The starting design is a nanobody facing a bacterial thioredoxin, a small redox protein, and it has no reliably predicted way of sitting on this target. Every structure and outcome here is computed, and none has been confirmed by experiment.

Target: MIKYLKNEEDFLDLTAKGCVLVDFFAEWCGPCKIMGEILETVDADILKVNTDEFPNLAQKFGVMSIPTLILFKDGSETNKMIGLQSKEEILNFINK

Starting nanobody: QVQLQESGGGLVQSGGSLRLSCAASRNIDRMPKIGWYRQAPGNQRELVASIVNGTKLKYVDSVKGRFTISRDIAENTVYLQMNSLNPEDTAVYYCKGTEEDSLEFIMYWGKGTQVTVSS

Folding the sequences together gives this model.
């Protein structure tokens, strides 16, 4: 299921339990659009964070480029993938 | 790394004008997106104005007709001319630049400049 972050204060609750794949993106970003299409085919809990709307949150997690995927397990950041990735790379990232 | 340095903030009366400057350490003509964001106390940071691919100008609705974004390629500087200021424009204004790599966009932020509009 794909959700879009609406309020910065919701981030902690939305990532607190289970495995949540966070996608940092922007509307004008070509590679991000391609990533977004791939993510629609991935069976996972996905939270999309628009870096133009939530720049402080991106800075907090050290997101210096987009697209960036961060995998959260039970509220804890585990791993980060930087740049456009294939579906296979994303599935491996989630399952390892 | 790209360095961005803002200047031109300050205290101004309602109805007044300010011009913000953002000096970049690298050629701004090559940046896919460069622009201004602002953050008022208690609010999320929001886009104010941007230049996309050197030609597309975007403004948030609340500043249209009052603010003008421009650039001087020779000086490597982006400007925000702010006219008809009102207290709701009070915020820290941040410059944001971007650099494209093959698979990603790298984002750079300035440290911000305070704009305070008194009634």
């Amino acid at each position: 299921m794909i959700k879009y972050l609406k309020n910065e204060e919701d981030f902690l609750d939305l990532t607190a339990k289970g495995c949540v794949l966070v996608d940092f993106f922007a509307e004008w970003c070509g590679p991000c659009k391609i990533m977004g299409e791939i993510l629609e085919t991935v069976d996972a809990d996905i939270l999309k964070v628009n870096t133009d709307e939530f720049p402080n949150l991106a800075q907090k997690f050290g997101v210096m480029s987009i697209p960036t995927l961060i995998l959260f397990k039970d509220g804890s950041e585990t791993n980060k993938m930087i740049g456009l990735q294939s579906k296979e790379e994303i599935l491996n990232f989630i399952n390892k | 790394q790209v360095q961005l340095q803002e200047s031109g903030g300050g205290l101004v009366q309602s109805g007044g004008s300010l011009r913000l400057s953002c000096a970049a350490s690298r050629n701004i003509d090559r940046m896919p997106k460069i622009g201004w964001y602002r953050q008022a106390p208690g609010n999320q940071r929001e886009l104010v104005a941007s230049i996309v691919n050197g030609t597309k100008l975007k403004y948030v609705d609340s500043v249209k007709g009052r603010f003008t974004i421009s650039r001087d390629i020779a000086e490597n500087t982006v400007y925000l001319q702010m006219n008809s200021l009102n207290p709701e424009d009070t915020a820290v204004y941040y410059c944001k630049g971007t650099e494209e790599d093959s698979l990603e966009f790298i984002m750079y932020w300035g440290k911000g400049t305070q704009v305070t509009v008194s009634s």

Residues are numbered sequentially along each chain, with no antibody numbering scheme. All mutations are in the binder, and each mutant is compared with the template, the best design so far.

I106V is set against the starting template, and its predicted binding is inferior. The mutation trims a methyl group from the CDR3 loop. Neither version settles on the target, so no contact explains the loss.

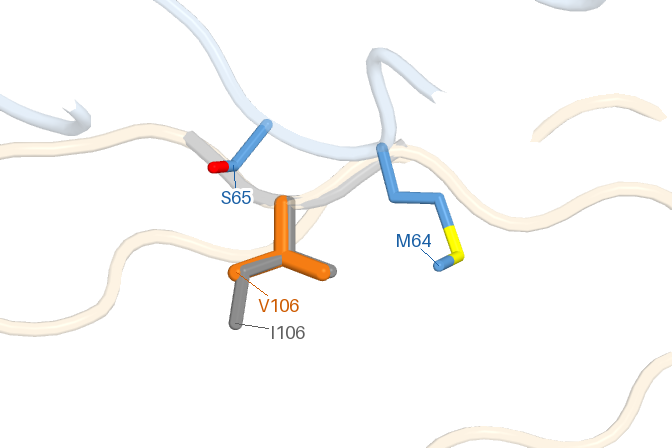
I106V near target M64 and S65, with the old side chain gray, the new one orange and target residues blue. Throughout, dashed lines are the polar contacts of just the one model drawn; only those that persist from model to model count as bonds in the text.

When L103Y, E104H and M107T are introduced together, predicted binding weakens. CDR3 gains two rings and loses a negative charge, but its placement stays uncertain and no single mutation can be blamed.

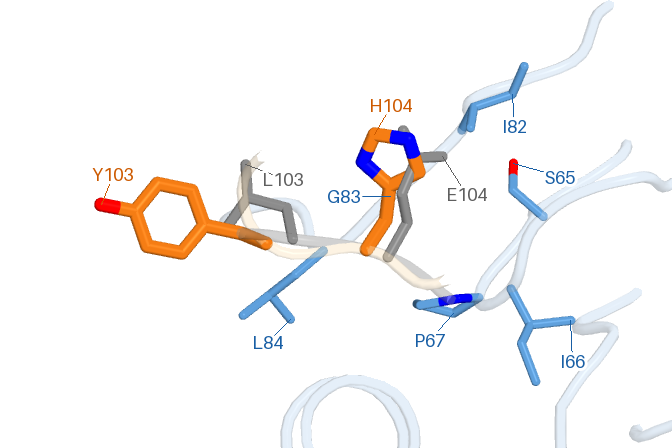
E104H and L103Y with target S65, I66, P67 and I82 to L84.

K33Y, L103V and I106L yield a binder expected to grip about as firmly as the template. A definite pose does appear: Y33 in CDR1 lies against target W28 and D52, and L106 against target S65. V103 touches target G83 and L84, hydrogen bonding to the latter backbone to backbone. With no overall gain, these mutations are set aside.

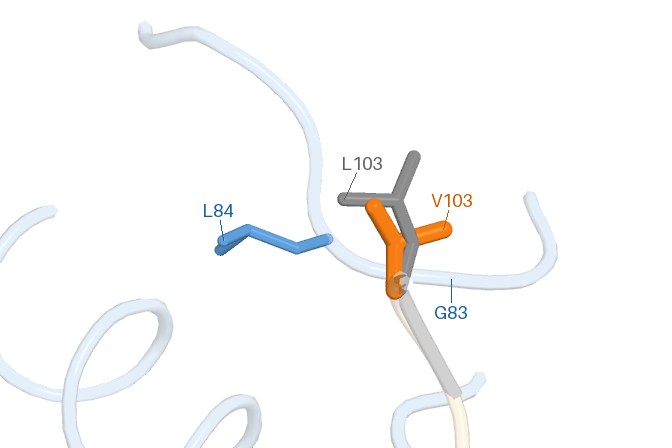
L103V beside target G83 and L84.

The combination of T98I, I106M and M107V weakens the modelled interaction. All three put hydrophobic side chains in CDR3, yet no dependable pose emerges to show what they do.

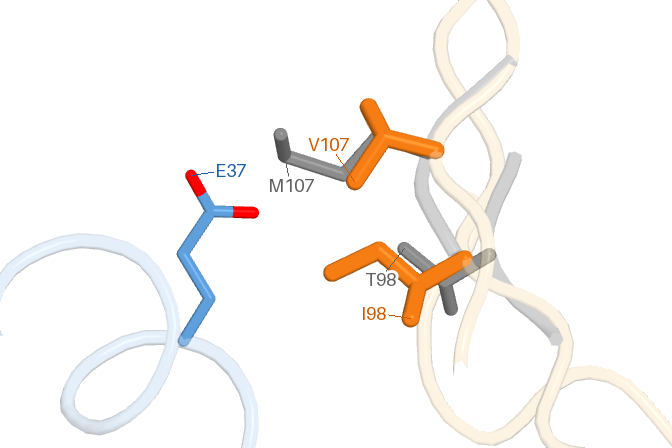
M107V and T98I near target E37, with the old binder laid onto the new pose.

With L57I, predicted binding stays about where it was. This CDR2 mutation only moves a side-chain branch, and the isoleucine makes no consistent contact with the target. It is not kept.

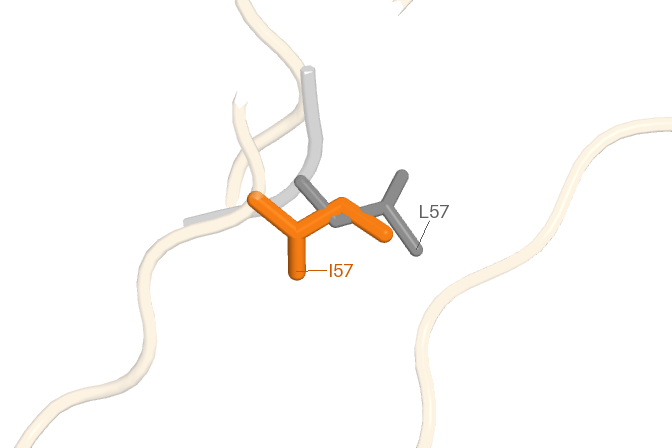
L57I, with no target residue close enough to draw.

For computed binding, T98I, E104Y and I106L together are harmful. CDR3 becomes more hydrophobic, but the binder still has no clear placement, leaving the loss unexplained. The starting design remains the template.

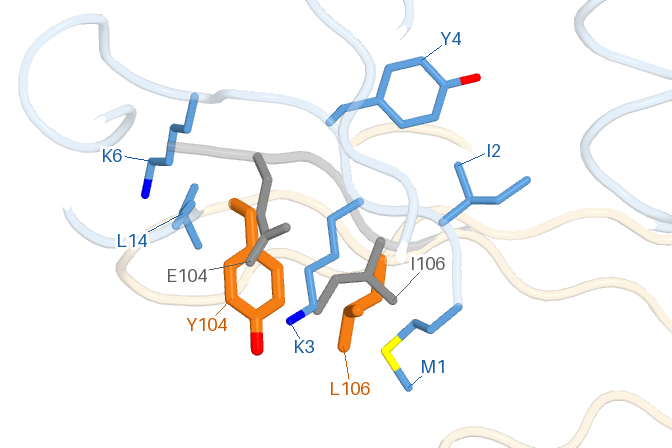
E104Y and I106L near target M1 to Y4, K6 and L14, with the old binder laid onto the new pose.

Set against the template, F105L is far superior in predicted binding. Where the phenylalanine version had no settled position, L105 nestles against target W28, C29 and I66, and its backbone hydrogen bonds to that of I66. This hydrophobic patch at the active site is a natural partner for leucine, though the contacts do not reveal why phenylalanine does worse here. The mutant becomes the template.

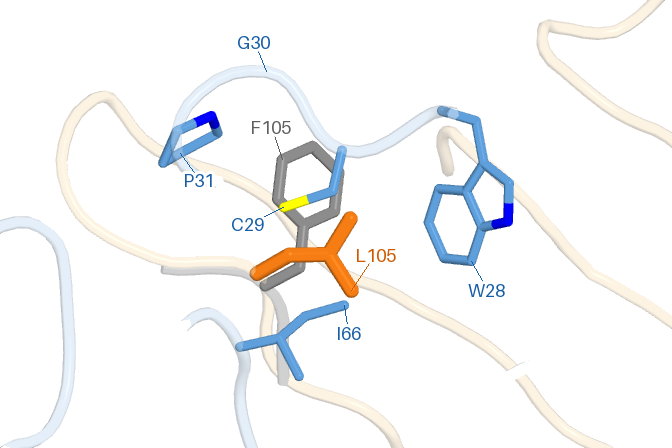
F105L with target W28 to P31 and I66.

When K33F is introduced, predicted binding improves. In CDR1, K33 lay against target W28 and formed a salt bridge with target D52, whereas F33 keeps the tryptophan contact and gives up the bridge. A phenyl ring against the indole plausibly repays more than a charge pair that competes with water. K33F is carried forward.

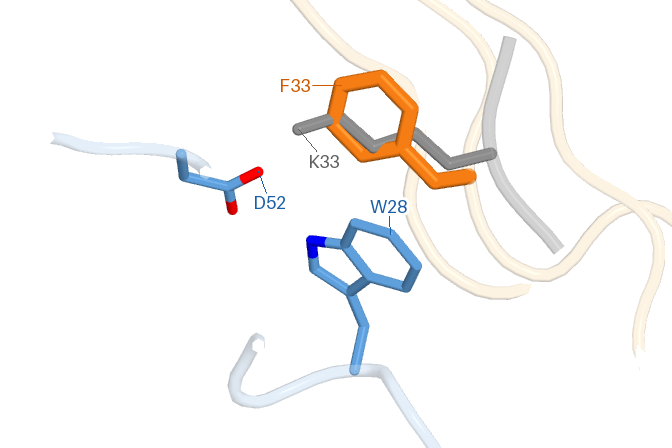
K33F beside target W28 and D52.

L105S, I106E and M107K yield a binder expected to grip far less firmly. The old residues covered target W28, C29 and V63 to I66, with backbone hydrogen bonds to M64 and I66. None of the replacements holds a stable contact. The pose shifts, and binder L103 loses its bond to target L84, while binder K58 finds a salt bridge with target E27. Polar and charged groups probably cannot all be accommodated on this largely nonpolar surface.

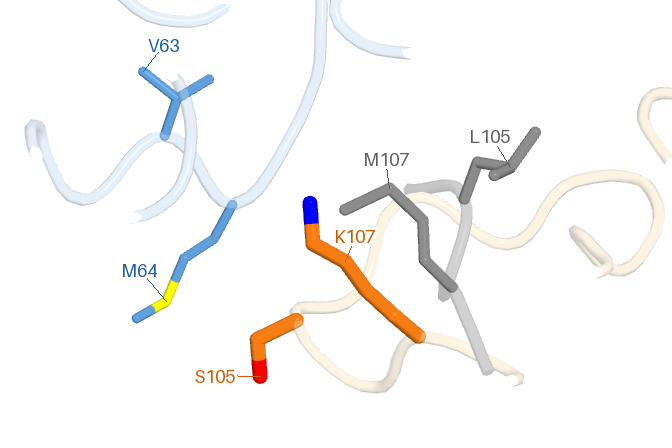
M107K and L105S near target V63 and M64, with the old binder laid onto the new pose.

Together, E104Y, L105F and I106V strengthen the modelled interaction. E104 hydrogen bonded to target S65, while Y104 spreads over target S65, I82 and G83. F105 keeps the backbone bond to target I66 and the packing on W28 and C29, but now leans on P31 in place of I66. V106 only grazes target M64 and S65, where isoleucine rested on S65.

The tyrosine's broader coverage may help, but the credit cannot be divided. Notice that F105 and V106 each fared worse in earlier comparisons, so a residue's value can depend on its neighbors. All three enter the template.

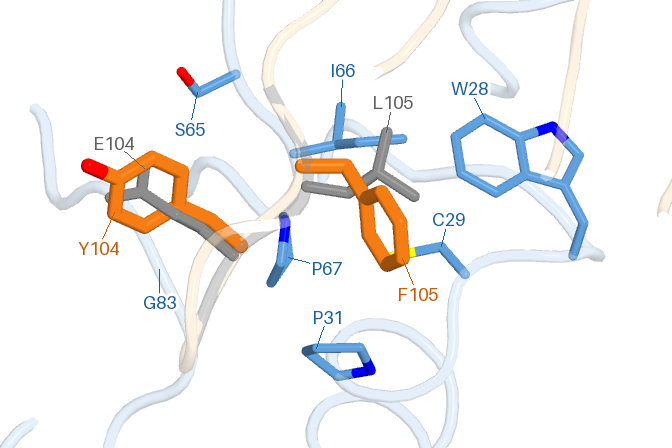
L105F and E104Y with target W28, C29, P31, S65 to P67 and G83.

With V106F, predicted binding gets worse. Like the valine, the phenylalanine merely brushes target M64 and S65. The extra bulk seems to find no surface to bury, although the contacts give no clear cause for the drop.

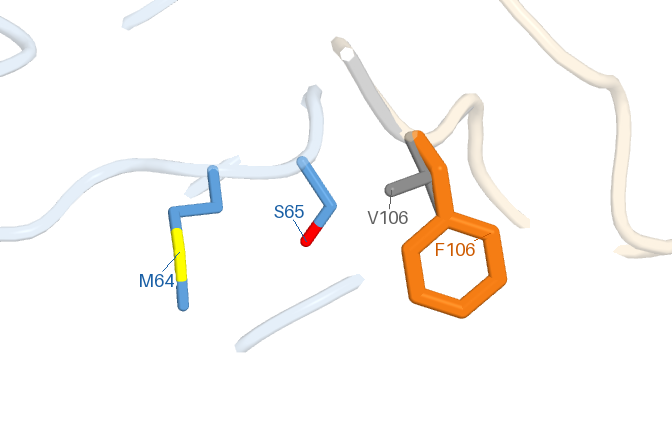
V106F near target M64 and S65.

For computed binding, M107W is very harmful. M107 fits against target T51, V63, M64 and I66, with a backbone hydrogen bond to M64. Tryptophan keeps all this and also reaches target A58 and S65, but binder L103 stops packing against target L84. The big ring may be displacing the rest of CDR3, a reminder that touching more residues need not mean fitting better.

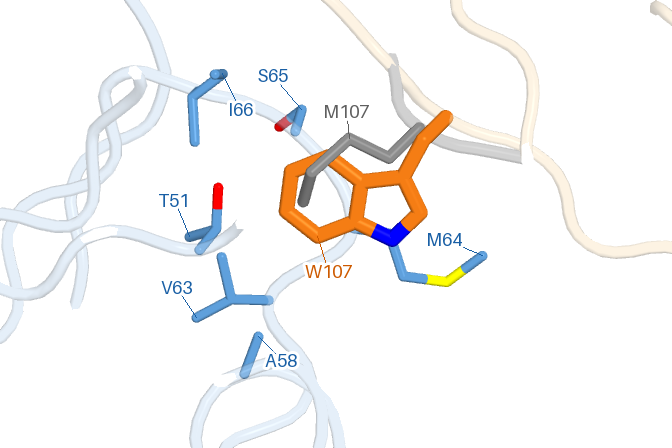
M107W with target T51, A58 and V63 to I66.

The mutant carrying F33Y, S102N and Y104F is inferior to the template in predicted binding. Position 33, which by now touches target D52 as well as W28, keeps both partners, and position 104 stays on target S65, I82 and G83. N102 loses the serine's faint touch on target P31. Such small contact changes do not identify the cause.

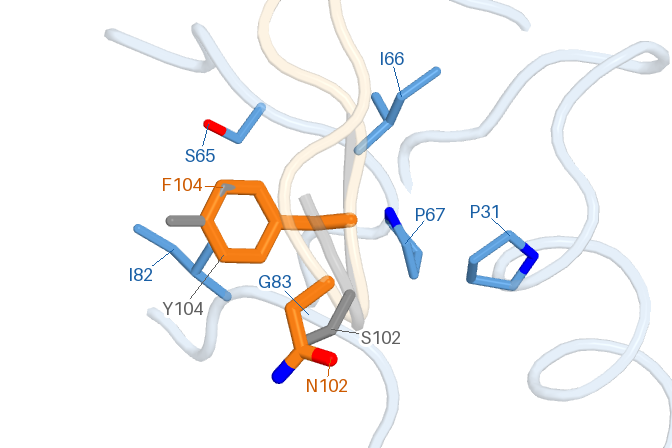
Y104F and S102N with target P31, S65 to P67, I82 and G83.

When T98A, L103N and M107F are introduced, predicted binding weakens. A98 still meets target W28. N103 adds contact with target G83 and still hydrogen bonds to the L84 backbone, though no longer backbone to backbone. F107 trades target V63 for W28, and the salt bridge from binder K96 to target D52 disappears. That loss or the ring at 107 could be responsible, but neither is isolated.

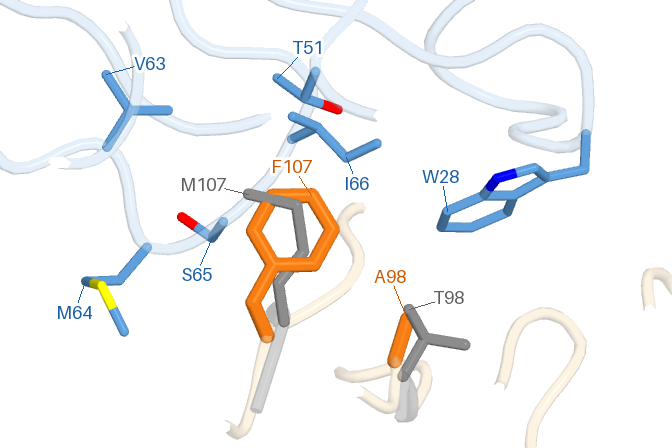
M107F and T98A with target W28, T51 and V63 to I66.

P32T, K96A and F105K yield a binder expected to grip far less firmly, with no reliable pose left. P32 lay against target W28, K96 paired with target D52, and F105 covered target W28, C29 and P31. Changing a rigid proline, removing a charge pair and placing lysine on a hydrophobic patch could each contribute.

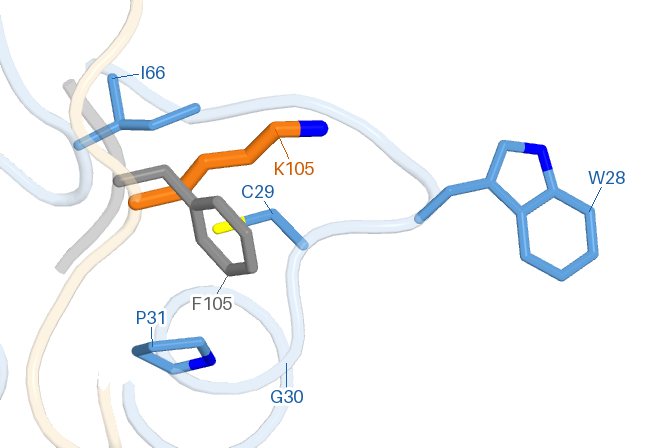
F105K with target W28 to P31 and I66.

As a set, I34L, L103D and M107L strengthen the modelled interaction. Position 34 in CDR1 stays off the target. D103 keeps the leucine's packing and backbone bond with target L84, suggesting that the main chain matters most there. L107 lets go of target T51 and V63 but retains M64, I66 and the backbone bond. The source of the gain is unclear, and all three pass into the template.

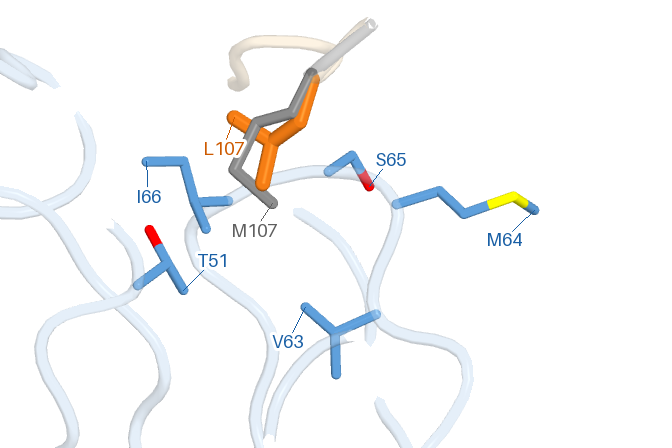
M107L with target T51 and V63 to I66.

With P32Y, predicted binding gets much worse. Tyrosine touches target W28 as proline did, but the framework contacts rearrange. Binder Q44 loses its hydrogen bond to target E8 and its packing on N56, binder Y37 changes how it bonds to target D52, and binder R45 meets target P55. Proline's compact, rigid ring may be what lets CDR1 and the framework sit well at the same time.

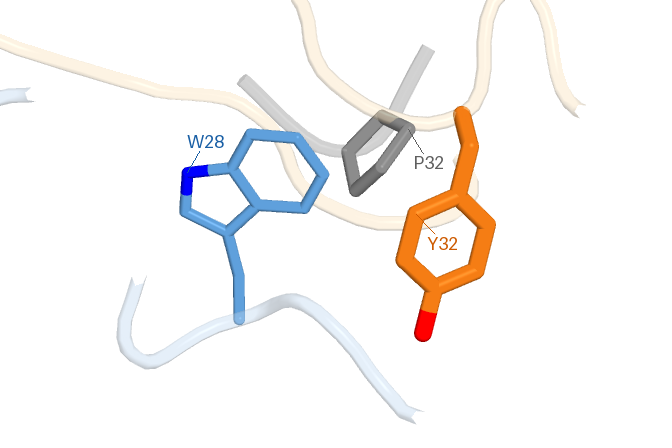
P32Y beside target W28.

For computed binding, T98A is essentially inconsequential. Alanine touches target W28 as threonine did, and binder L107 now reaches that tryptophan too. The hydroxyl appears dispensable, which hints that T98A was not what hurt its earlier triple mutant. The template keeps threonine.

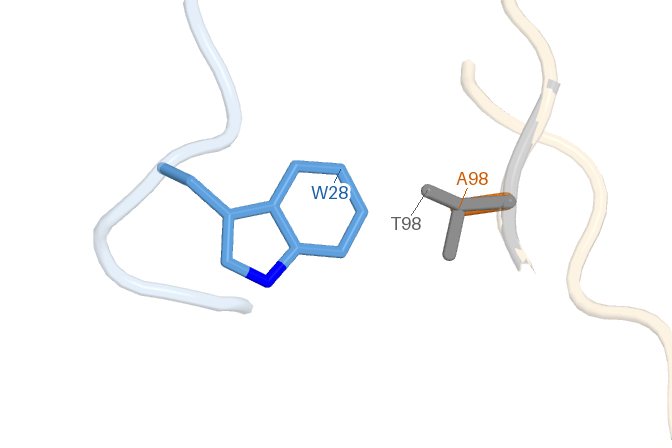
T98A beside target W28.

Set against the template, F33W is far inferior in predicted binding. Both rings lie against target W28 and D52. With tryptophan, however, binder V52 in CDR2 loses target W28, and a hydrogen bond to target N56 comes from binder Q44 in place of the R45 backbone. The larger ring probably nudges the binder out of its fit.

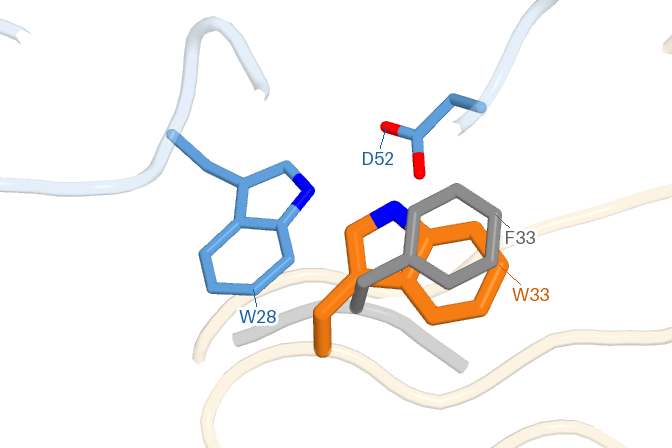
F33W beside target W28 and D52.

The best design overall carries K33F, I34L, L103D, E104Y, I106V and M107L, with position 105 back at phenylalanine. It has a confidently modelled interface and is predicted to bind far better than the start.

Final nanobody: QVQLQESGGGLVQSGGSLRLSCAASRNIDRMPFLGWYRQAPGNQRELVASIVNGTKLKYVDSVKGRFTISRDIAENTVYLQMNSLNPEDTAVYYCKGTEEDSDYFVLYWGKGTQVTVSS

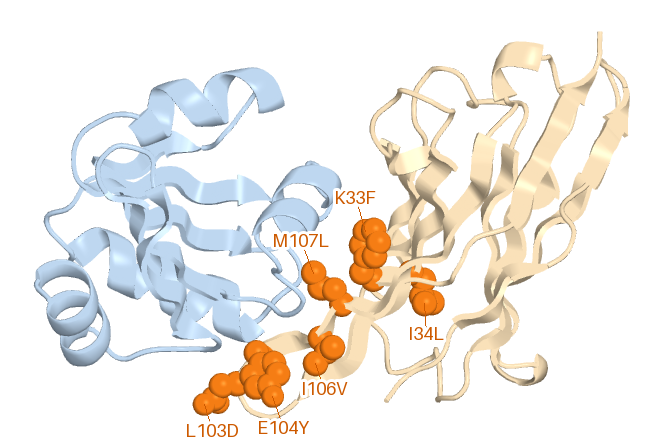
The whole final complex, with the target pale blue, the binder pale orange and side chains that differ from the start as orange spheres.

The predictions favor a binder that surrounds target W28 with closely fitting side chains, here P32, F33, V52, T98 and F105. Proline is preferred at 32 and phenylalanine at 33, while threonine or alanine will do at 98. Position 105 suits a hydrophobic residue, leucine or phenylalanine depending on its neighbors.

They also favor a CDR3 whose backbone at 103, 105 and 107 hydrogen bonds to target L84, I66 and M64, respectively. The best designs place tyrosine at 104 over target S65 and G83, a small valine at 106, and leucine or methionine at 107, while 103 tolerates a charge. Polar contacts complete the interface: binder K96 and Y37 engage target D52, and the framework's Q44 and R45 bond to target E8 and N56. Binder Y37 and W109 rest on target P55.

What the predictions disfavor is extra bulk, namely tyrosine at 32, tryptophan at 33 or 107, and phenylalanine at 106. They also argue against making 105 to 107 polar or charged, though that evidence comes only from combined mutations.